Q: The target is the bacterial Doc toxin (death on curing protein).

Target sequence: MNIVIAKLAQQEFNDSKEFYEIEQSGLGFRFEKEIENSLLRIKQFPNTWPIELGDVRHYFVHKFPYKILYSVQDDIILILAFAHQHRKPYYWIERINQKEE

Starting binder sequence: MLSEEQIKKVKEELLKRLKENSEEKYEKIKSFSDKQLQALFEYVVEKTYDDEKIKEENLELFANDQDVLVDFMYQFVFEYPDKVKEIIKKVR

A model of the two together, with the target as the first chain:
Amino acid sequence: MNIVIAKLAQQEFNDSKEFYEIEQSGLGFRFEKEIENSLLRIKQFPNTWPIELGDVRHYFVHKFPYKILYSVQDDIILILAFAHQHRKPYYWIERINQKEE
Amino acid sequence: MLSEEQIKKVKEELLKRLKENSEEKYEKIKSFSDKQLQALFEYVVEKTYDDEKIKEENLELFANDQDVLVDFMYQFVFEYPDKVKEIIKKVR
């Protein structure tokens, strides 16, 4: 089952990686590795992780205060957000509505 | 249903991860009885799986892979502090 990353989620990942790299050289790379490990867990077990809202599930990233919001759509895993855990709950829900355009 | 040994091991590993990320959640889960933690597991399973085939597949996975089980439980604790309180009240 293939992973597809929504454009806004990709932007969040890129921004977060850059933030950590500015904080400390090499920290952005470690963030990326933990995201990659999390995506592998989601890919291996797409229906295992808890429901966040409706058909959207979440997976908390190890060692970083982030969660991945995703849904299983037929034969793909759609990544909706790489959300910092202090963000407003469900801030990404409007992205689903905007994608309808 | 988790065995007594499973619930003890899950609590131990869950607390290690929580200590690294949230002292507040660490202290809350540390105070759980084994019975309360079992109730949490059952609640999260019912919230996560509405298809019986998928539920059975994941319960078998948890029985055979404790790291996945710990990871599954960890995913719930951070998002539902009010739900965790509700579960504790029910198991009294």
């Amino acid at each position: 089952m293939n992973i597809v990353i929504a454009k806004l989620a990709q932007q969040e990942f890129n921004d977060s990686k850059e933030f950590y790299e500015i904080e400390q050289s090499g920290l952005g790379f470690r963030f990326e590795k933990e995201i990659e490990n999390s995506l592998l867990r989601i890919k291996q077990f797409p229906n295992t992780w808890p429901i966040e809202l409706g058909d959207v599930r979440h997976y908390f990233v190890h060692k970083f205060p982030y969660k991945i919001l995703y849904s299983v759509q037929d034969d793909i895993i759609l990544i909706l957000a790489f959300a910092h855990q202090h963000r407003k709950p469900y801030y990404w829900i409007e992205r689903i509505n905007q994608k309808e355009e | 249903m988790l065995s007594e040994e499973q619930i003890k091991k899950v609590k131990e590993e869950l607390l290690k991860r929580l200590k690294e990320n949230s002292e507040e959640k660490y202290e809350k889960i540390k105070s759980f009885s084994d019975k309360q933690l079992q109730a949490l597991f059952e609640y999260v399973v019912e919230k996560t799986y509405d298809d019986e085939k998928i539920k059975e597949e994941n319960l078998e996975l948890f029985a055979n892979d404790q790291d996945v089980l710990v990871d599954f439980m960890y995913q719930f604790v951070f998002e539902y502090p009010d739900k965790v309180k509700e579960i504790i009240k029910k198991v009294r």

All structures and binding changes here are computed by a model, not measured.

The first mutant combines Arg17Lys and Asn21Ser in binder helix 1, where Arg17 hydrogen-bonds to target His62 and Asn21 grazes target Lys63. Is it predicted to gain binding?

A: Yes, it gains predicted binding and becomes the running best. Lys17 rests against target His62, while Ser21 only brushes target Lys63. Binder Tyr74 shifts from target Phe60 to His62, and binder Asp67 loses its salt bridge to target Arg41. Neither mutation can be credited alone.

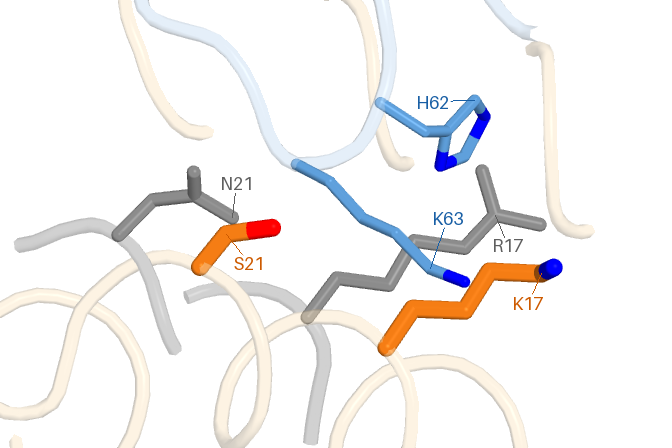
Arg17Lys and Asn21Ser beside target His62 and Lys63, with old side chains gray, new ones orange and target residues blue. Here and below, any dashes link polar atoms that lie close in one sampled model; the discussion ignores those that don't recur across predictions.

Q: Binder Glu79, in helix 5, touches target His58 and lies near target Glu52. Is Glu79Ala predicted to be better, worse or the same as the running best?

A: Better, so it is carried forward. Ala79 contacts target Pro50, and the predicted gain probably reflects removing the repulsion between two negative charges.

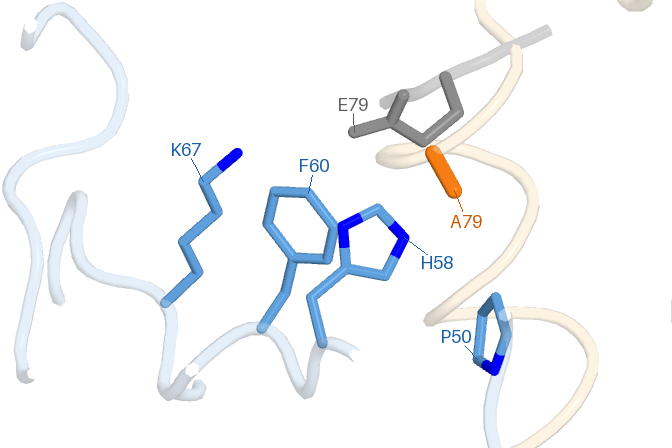
Glu79Ala with target Pro50, His58, Phe60 and Lys67.

Q: In binder helix 5, Val68 touches target Phe45, while Gln75 lies against target Trp49, Pro50, Tyr59 and Phe60 and hydrogen-bonds to the Phe60 backbone. Do Val68Ser and Gln75Glu together improve recognition?

A: No, predicted recognition worsens greatly, and the binder cannot be placed reliably. Losing a hydrophobic contact and burying a negative charge could both be costly, but their effects cannot be separated.

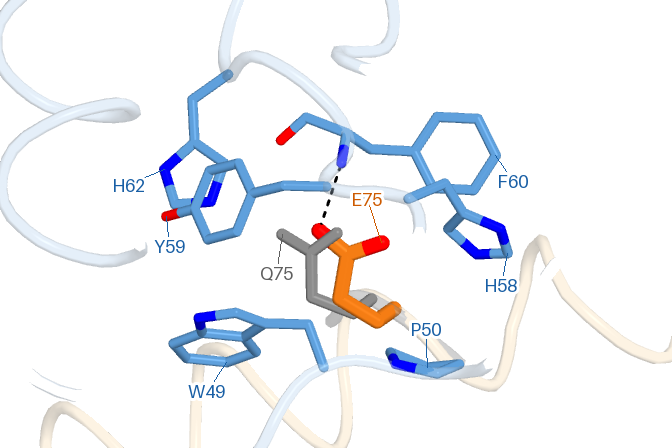
Gln75Glu with target Trp49, Pro50, His58, Tyr59, Phe60 and His62.

Q: Binder Tyr74, in helix 5, leans on target His62. After Tyr74Ile, does the binder attach better?

A: No, it is predicted to attach far less well. Ile74 makes no lasting contact, and binder Glu20 and Ser21 lose their hold on target Lys63. The shorter, branched side chain probably cannot reach where the ring does.

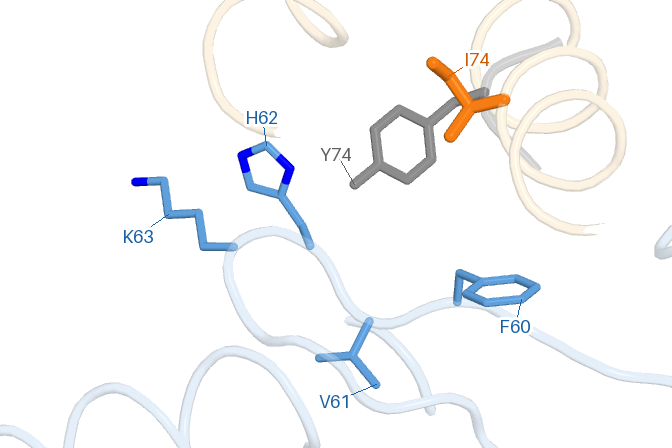
Tyr74Ile with target Phe60, Val61, His62 and Lys63.

Q: Binder Phe62, in helix 4, touches target Thr48, and binder Gln75 bonds to the target's Phe60 backbone. Characterise the effect of Phe62Tyr with Gln75Met.

A: Strongly unfavourable: predicted binding suffers. Both new residues keep the old packing, but Met75 lacks the backbone hydrogen bond, and binder Asp71 loses its bond to target Tyr59. These polar losses may explain the drop, though Tyr62 could contribute.

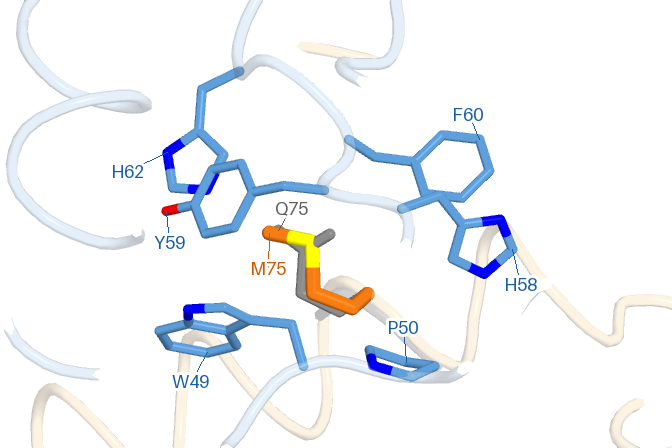
Gln75Met with target Trp49, Pro50, His58, Tyr59, Phe60 and His62.

Q: Asp50, in a binder loop, has no consistent contact with the target. Should Asp50Pro count as a gain-of-binding mutant?

A: No, its predicted effect is neutral, and it is not kept. Pro50 in the binder just skims target Ile51, probably too lightly to matter.

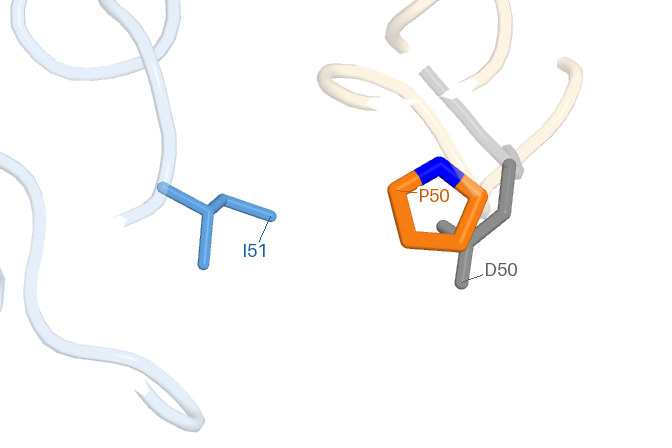
Asp50Pro with target Ile51.

Q: In the running best, Ser21 of helix 1 hydrogen-bonds to the backbone of target Lys63. Is Ser21Met better, worse or the same?

A: About the same in predicted binding, so serine stays. Met21 lies against target Lys63 and Phe64, and this packing may simply offset the lost hydrogen bond.

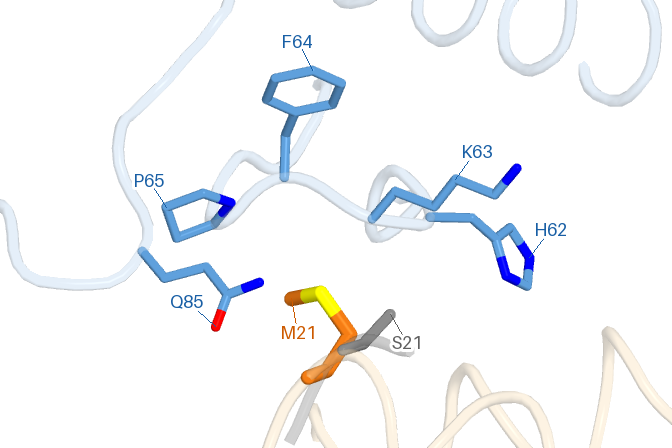
Ser21Met with target His62, Lys63, Phe64, Pro65 and Gln85.

Q: Binder Gln66, in helix 5, has no stable partner on the target. Does Gln66Glu confer improved recognition?

A: No, predicted recognition is essentially unaffected. Glu66 finds no partner either, so its charge probably sits clear of the interface.

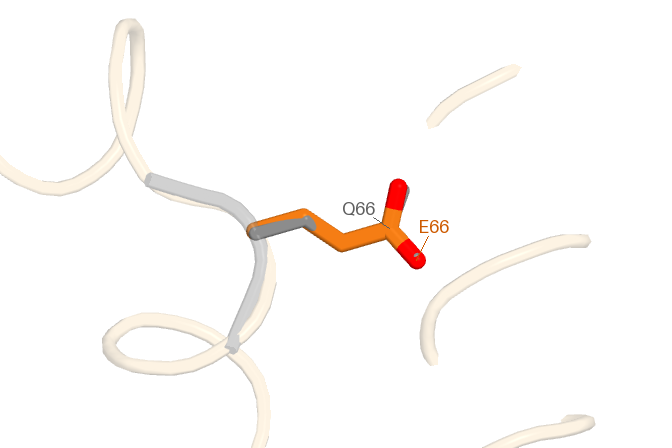
Gln66Glu, with no target residue near enough to be drawn.

Q: Binder Glu20, in helix 1, rests on target Lys63. Does the binder attach better after Glu20Leu?

A: No, it is expected to attach about as before. Leu20 touches the same lysine, suggesting that this contact does not depend on a negative charge.

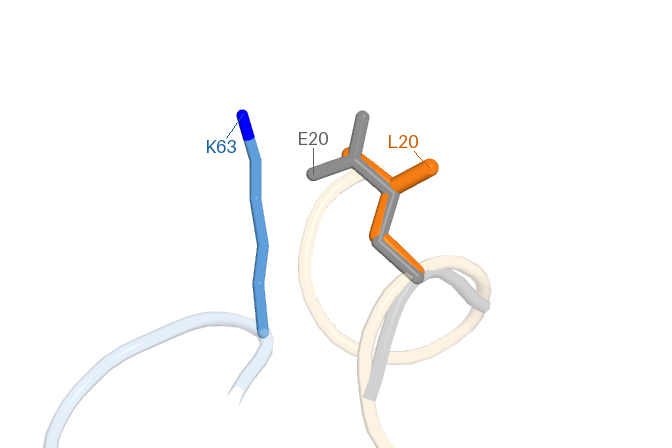
Glu20Leu with target Lys63.

Q: In binder helix 5, Tyr74 touches target His62 and Ala79 touches target Pro50. Characterise the effect of Tyr74Glu with Ala79Leu.

A: Neutral: predicted binding is about unaltered, and the running best stands. Glu74 hardly reaches target Phe60, while Leu79 contacts target Pro50, Glu52 and His58. Binder Glu24 also gains hydrogen bonds to target Gln85 and His86. The new contacts may compensate for the missing ring, but each mutation's share is unknown.

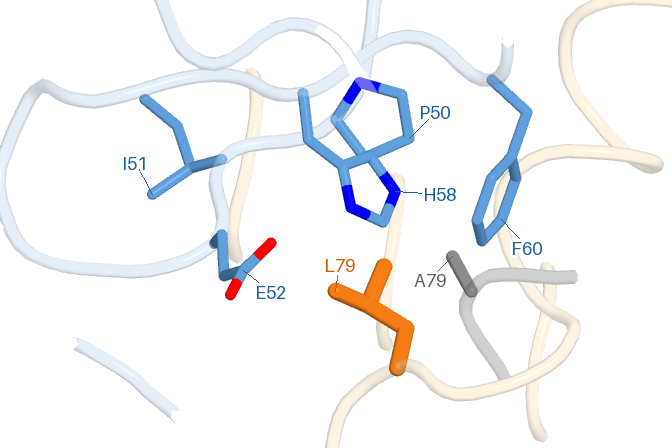
Ala79Leu with target Pro50, Ile51, Glu52, His58 and Phe60.

Q: Tyr74Ser replaces that same binder ring beside target His62, with no other mutation. Should it be considered a gain of binding?

A: No, it loses predicted binding. Ser74 has no persistent contact, and binder Ala79 parts from target Pro50. As with isoleucine, the ring's packing seems to be lost without adequate compensation.

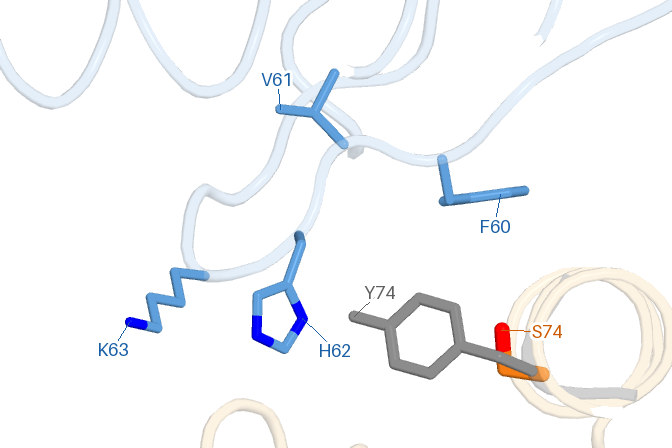
Tyr74Ser with target Phe60, Val61, His62 and Lys63.

Q: Binder Lys17, in helix 1, touches target His62, and binder Leu61, in helix 4, touches target Phe45. Is Lys17Arg with Leu61Asp better, worse or the same?

A: Worse, by prediction. Arg17 still meets target His62 but comes near the like-charged target Arg41, and Asp61 sets a carboxylate against target Phe45. Either mismatch could outweigh the salt bridge that binder Asp67 regains with target Arg41.

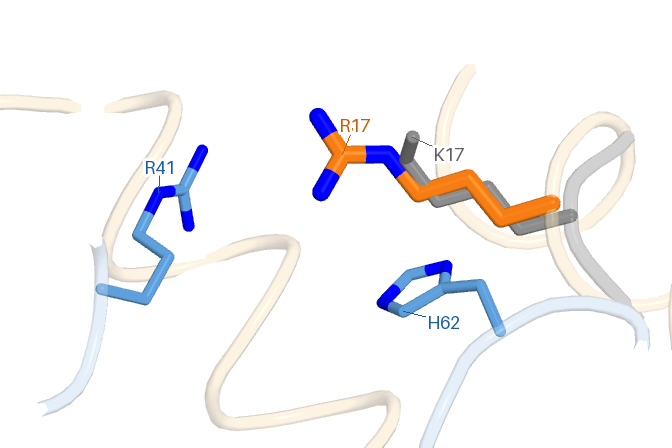
Lys17Arg with target Arg41 and His62.

Q: Binder Val68, in helix 5, sits against target Phe45. Does Val68Leu improve recognition?

A: No, modelled recognition stays about the same, and valine remains. Leu68 reaches target Trp49 as well as Phe45, so the site appears to accept a larger hydrophobic side chain without rewarding it.

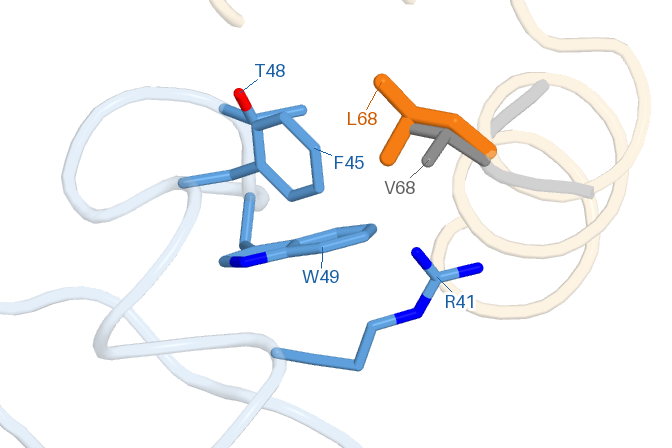
Val68Leu with target Arg41, Phe45, Thr48 and Trp49.

Q: Binder Gln75, in helix 5, nestles among target Trp49, Pro50, Tyr59 and Phe60, with its hydrogen bond to the backbone. After Gln75Ser, does the binder attach better?

A: No, it is predicted to attach less well. Of those partners Ser75 keeps only Pro50, and binder Asp71 loses target Tyr59. Serine is polar but probably too short to fill the site or reach the backbone.

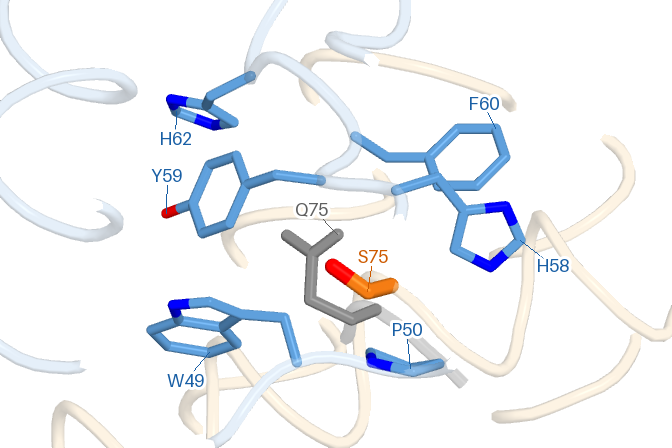
Gln75Ser with target Trp49, Pro50, His58, Tyr59, Phe60 and His62.

Q: Binder Phe76, in helix 5, contacts target Pro50. Characterise the effect of Phe76Gly.

A: Favourable: predicted binding improves, and this becomes the running best. Gly76 makes no regular contact and binder Ala79 leaves target Pro50, but the binder's Thr48 now meets target Trp49 and Pro50 and forms a backbone hydrogen bond with target Arg57. Removing the bulky ring may let binder helix 3 settle closer.

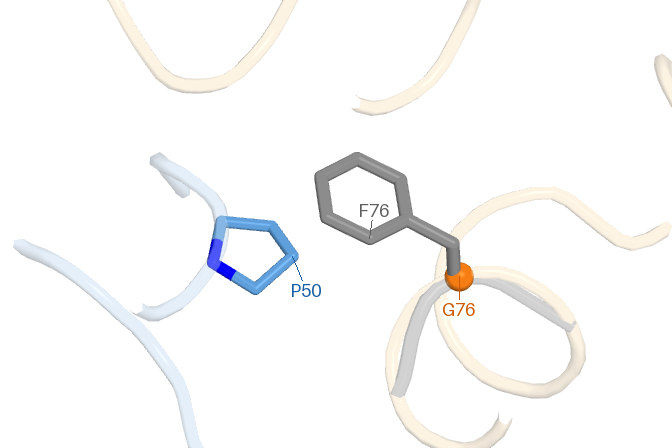
Phe76Gly with target Pro50.

Q: Binder Ala79, in helix 5, now only grazes target His58 and Phe60. Is Ala79Met a gain-of-binding mutant?

A: No, it loses predicted binding. Met79 contacts target Glu52, His58 and Phe60, but binder Thr48 loses target Trp49 and binder Tyr80 loses target Pro50. The longer side chain may disturb the neighbouring fit in this Gly76 design.

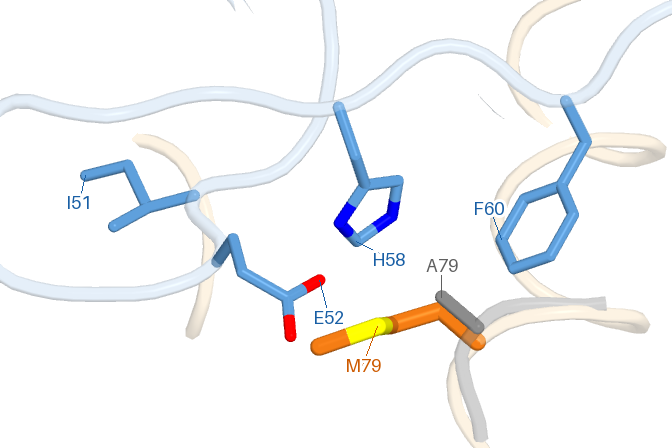
Ala79Met with target Ile51, Glu52, His58 and Phe60.

Q: Which design is best overall?

A: The one carrying Arg17Lys, Asn21Ser, Phe76Gly and Glu79Ala. It is predicted to bind far better than the start, with a confidently modelled interface.

Its sequence: MLSEEQIKKVKEELLKKLKESSEEKYEKIKSFSDKQLQALFEYVVEKTYDDEKIKEENLELFANDQDVLVDFMYQGVFAYPDKVKEIIKKVR

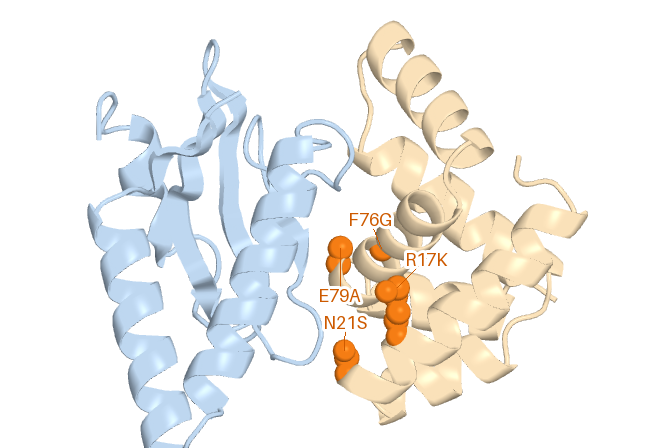
The final complex, with the target pale blue, the binder pale orange and side chains that differ from the start as orange spheres.

Q: What does this target want from a binder?

A: The predictions favour an interface built around binder helix 5. Gln75 combines packing with a hydrogen bond to the target's Phe60 backbone, and every mutant replacing it fares worse. Binder Asp71, never mutated here, pairs with target Arg41 and Tyr59. Tyrosine is favoured at binder position 74, against target His62, although glutamate is tolerated alongside Ala79Leu.

Hydrophobic binder residues cover the target's aromatic rings: Leu61 and either valine or leucine at 68 meet target Phe45, and Phe78 meets target Phe60. Small residues are favoured at binder positions 76 and 79, apparently leaving room for helix 3. In binder helix 1, Lys17 and Ser21 are favoured as a pair, while the single mutations at binder positions 20, 21, 50 and 66 make little difference.

The predictions argue against an acidic side chain near target Glu52, isoleucine or serine at binder position 74, and methionine at 79 alongside Gly76. Less certainly, since the evidence comes from double mutants, they also disfavour polar side chains against target Phe45 and a positive charge near target Arg41.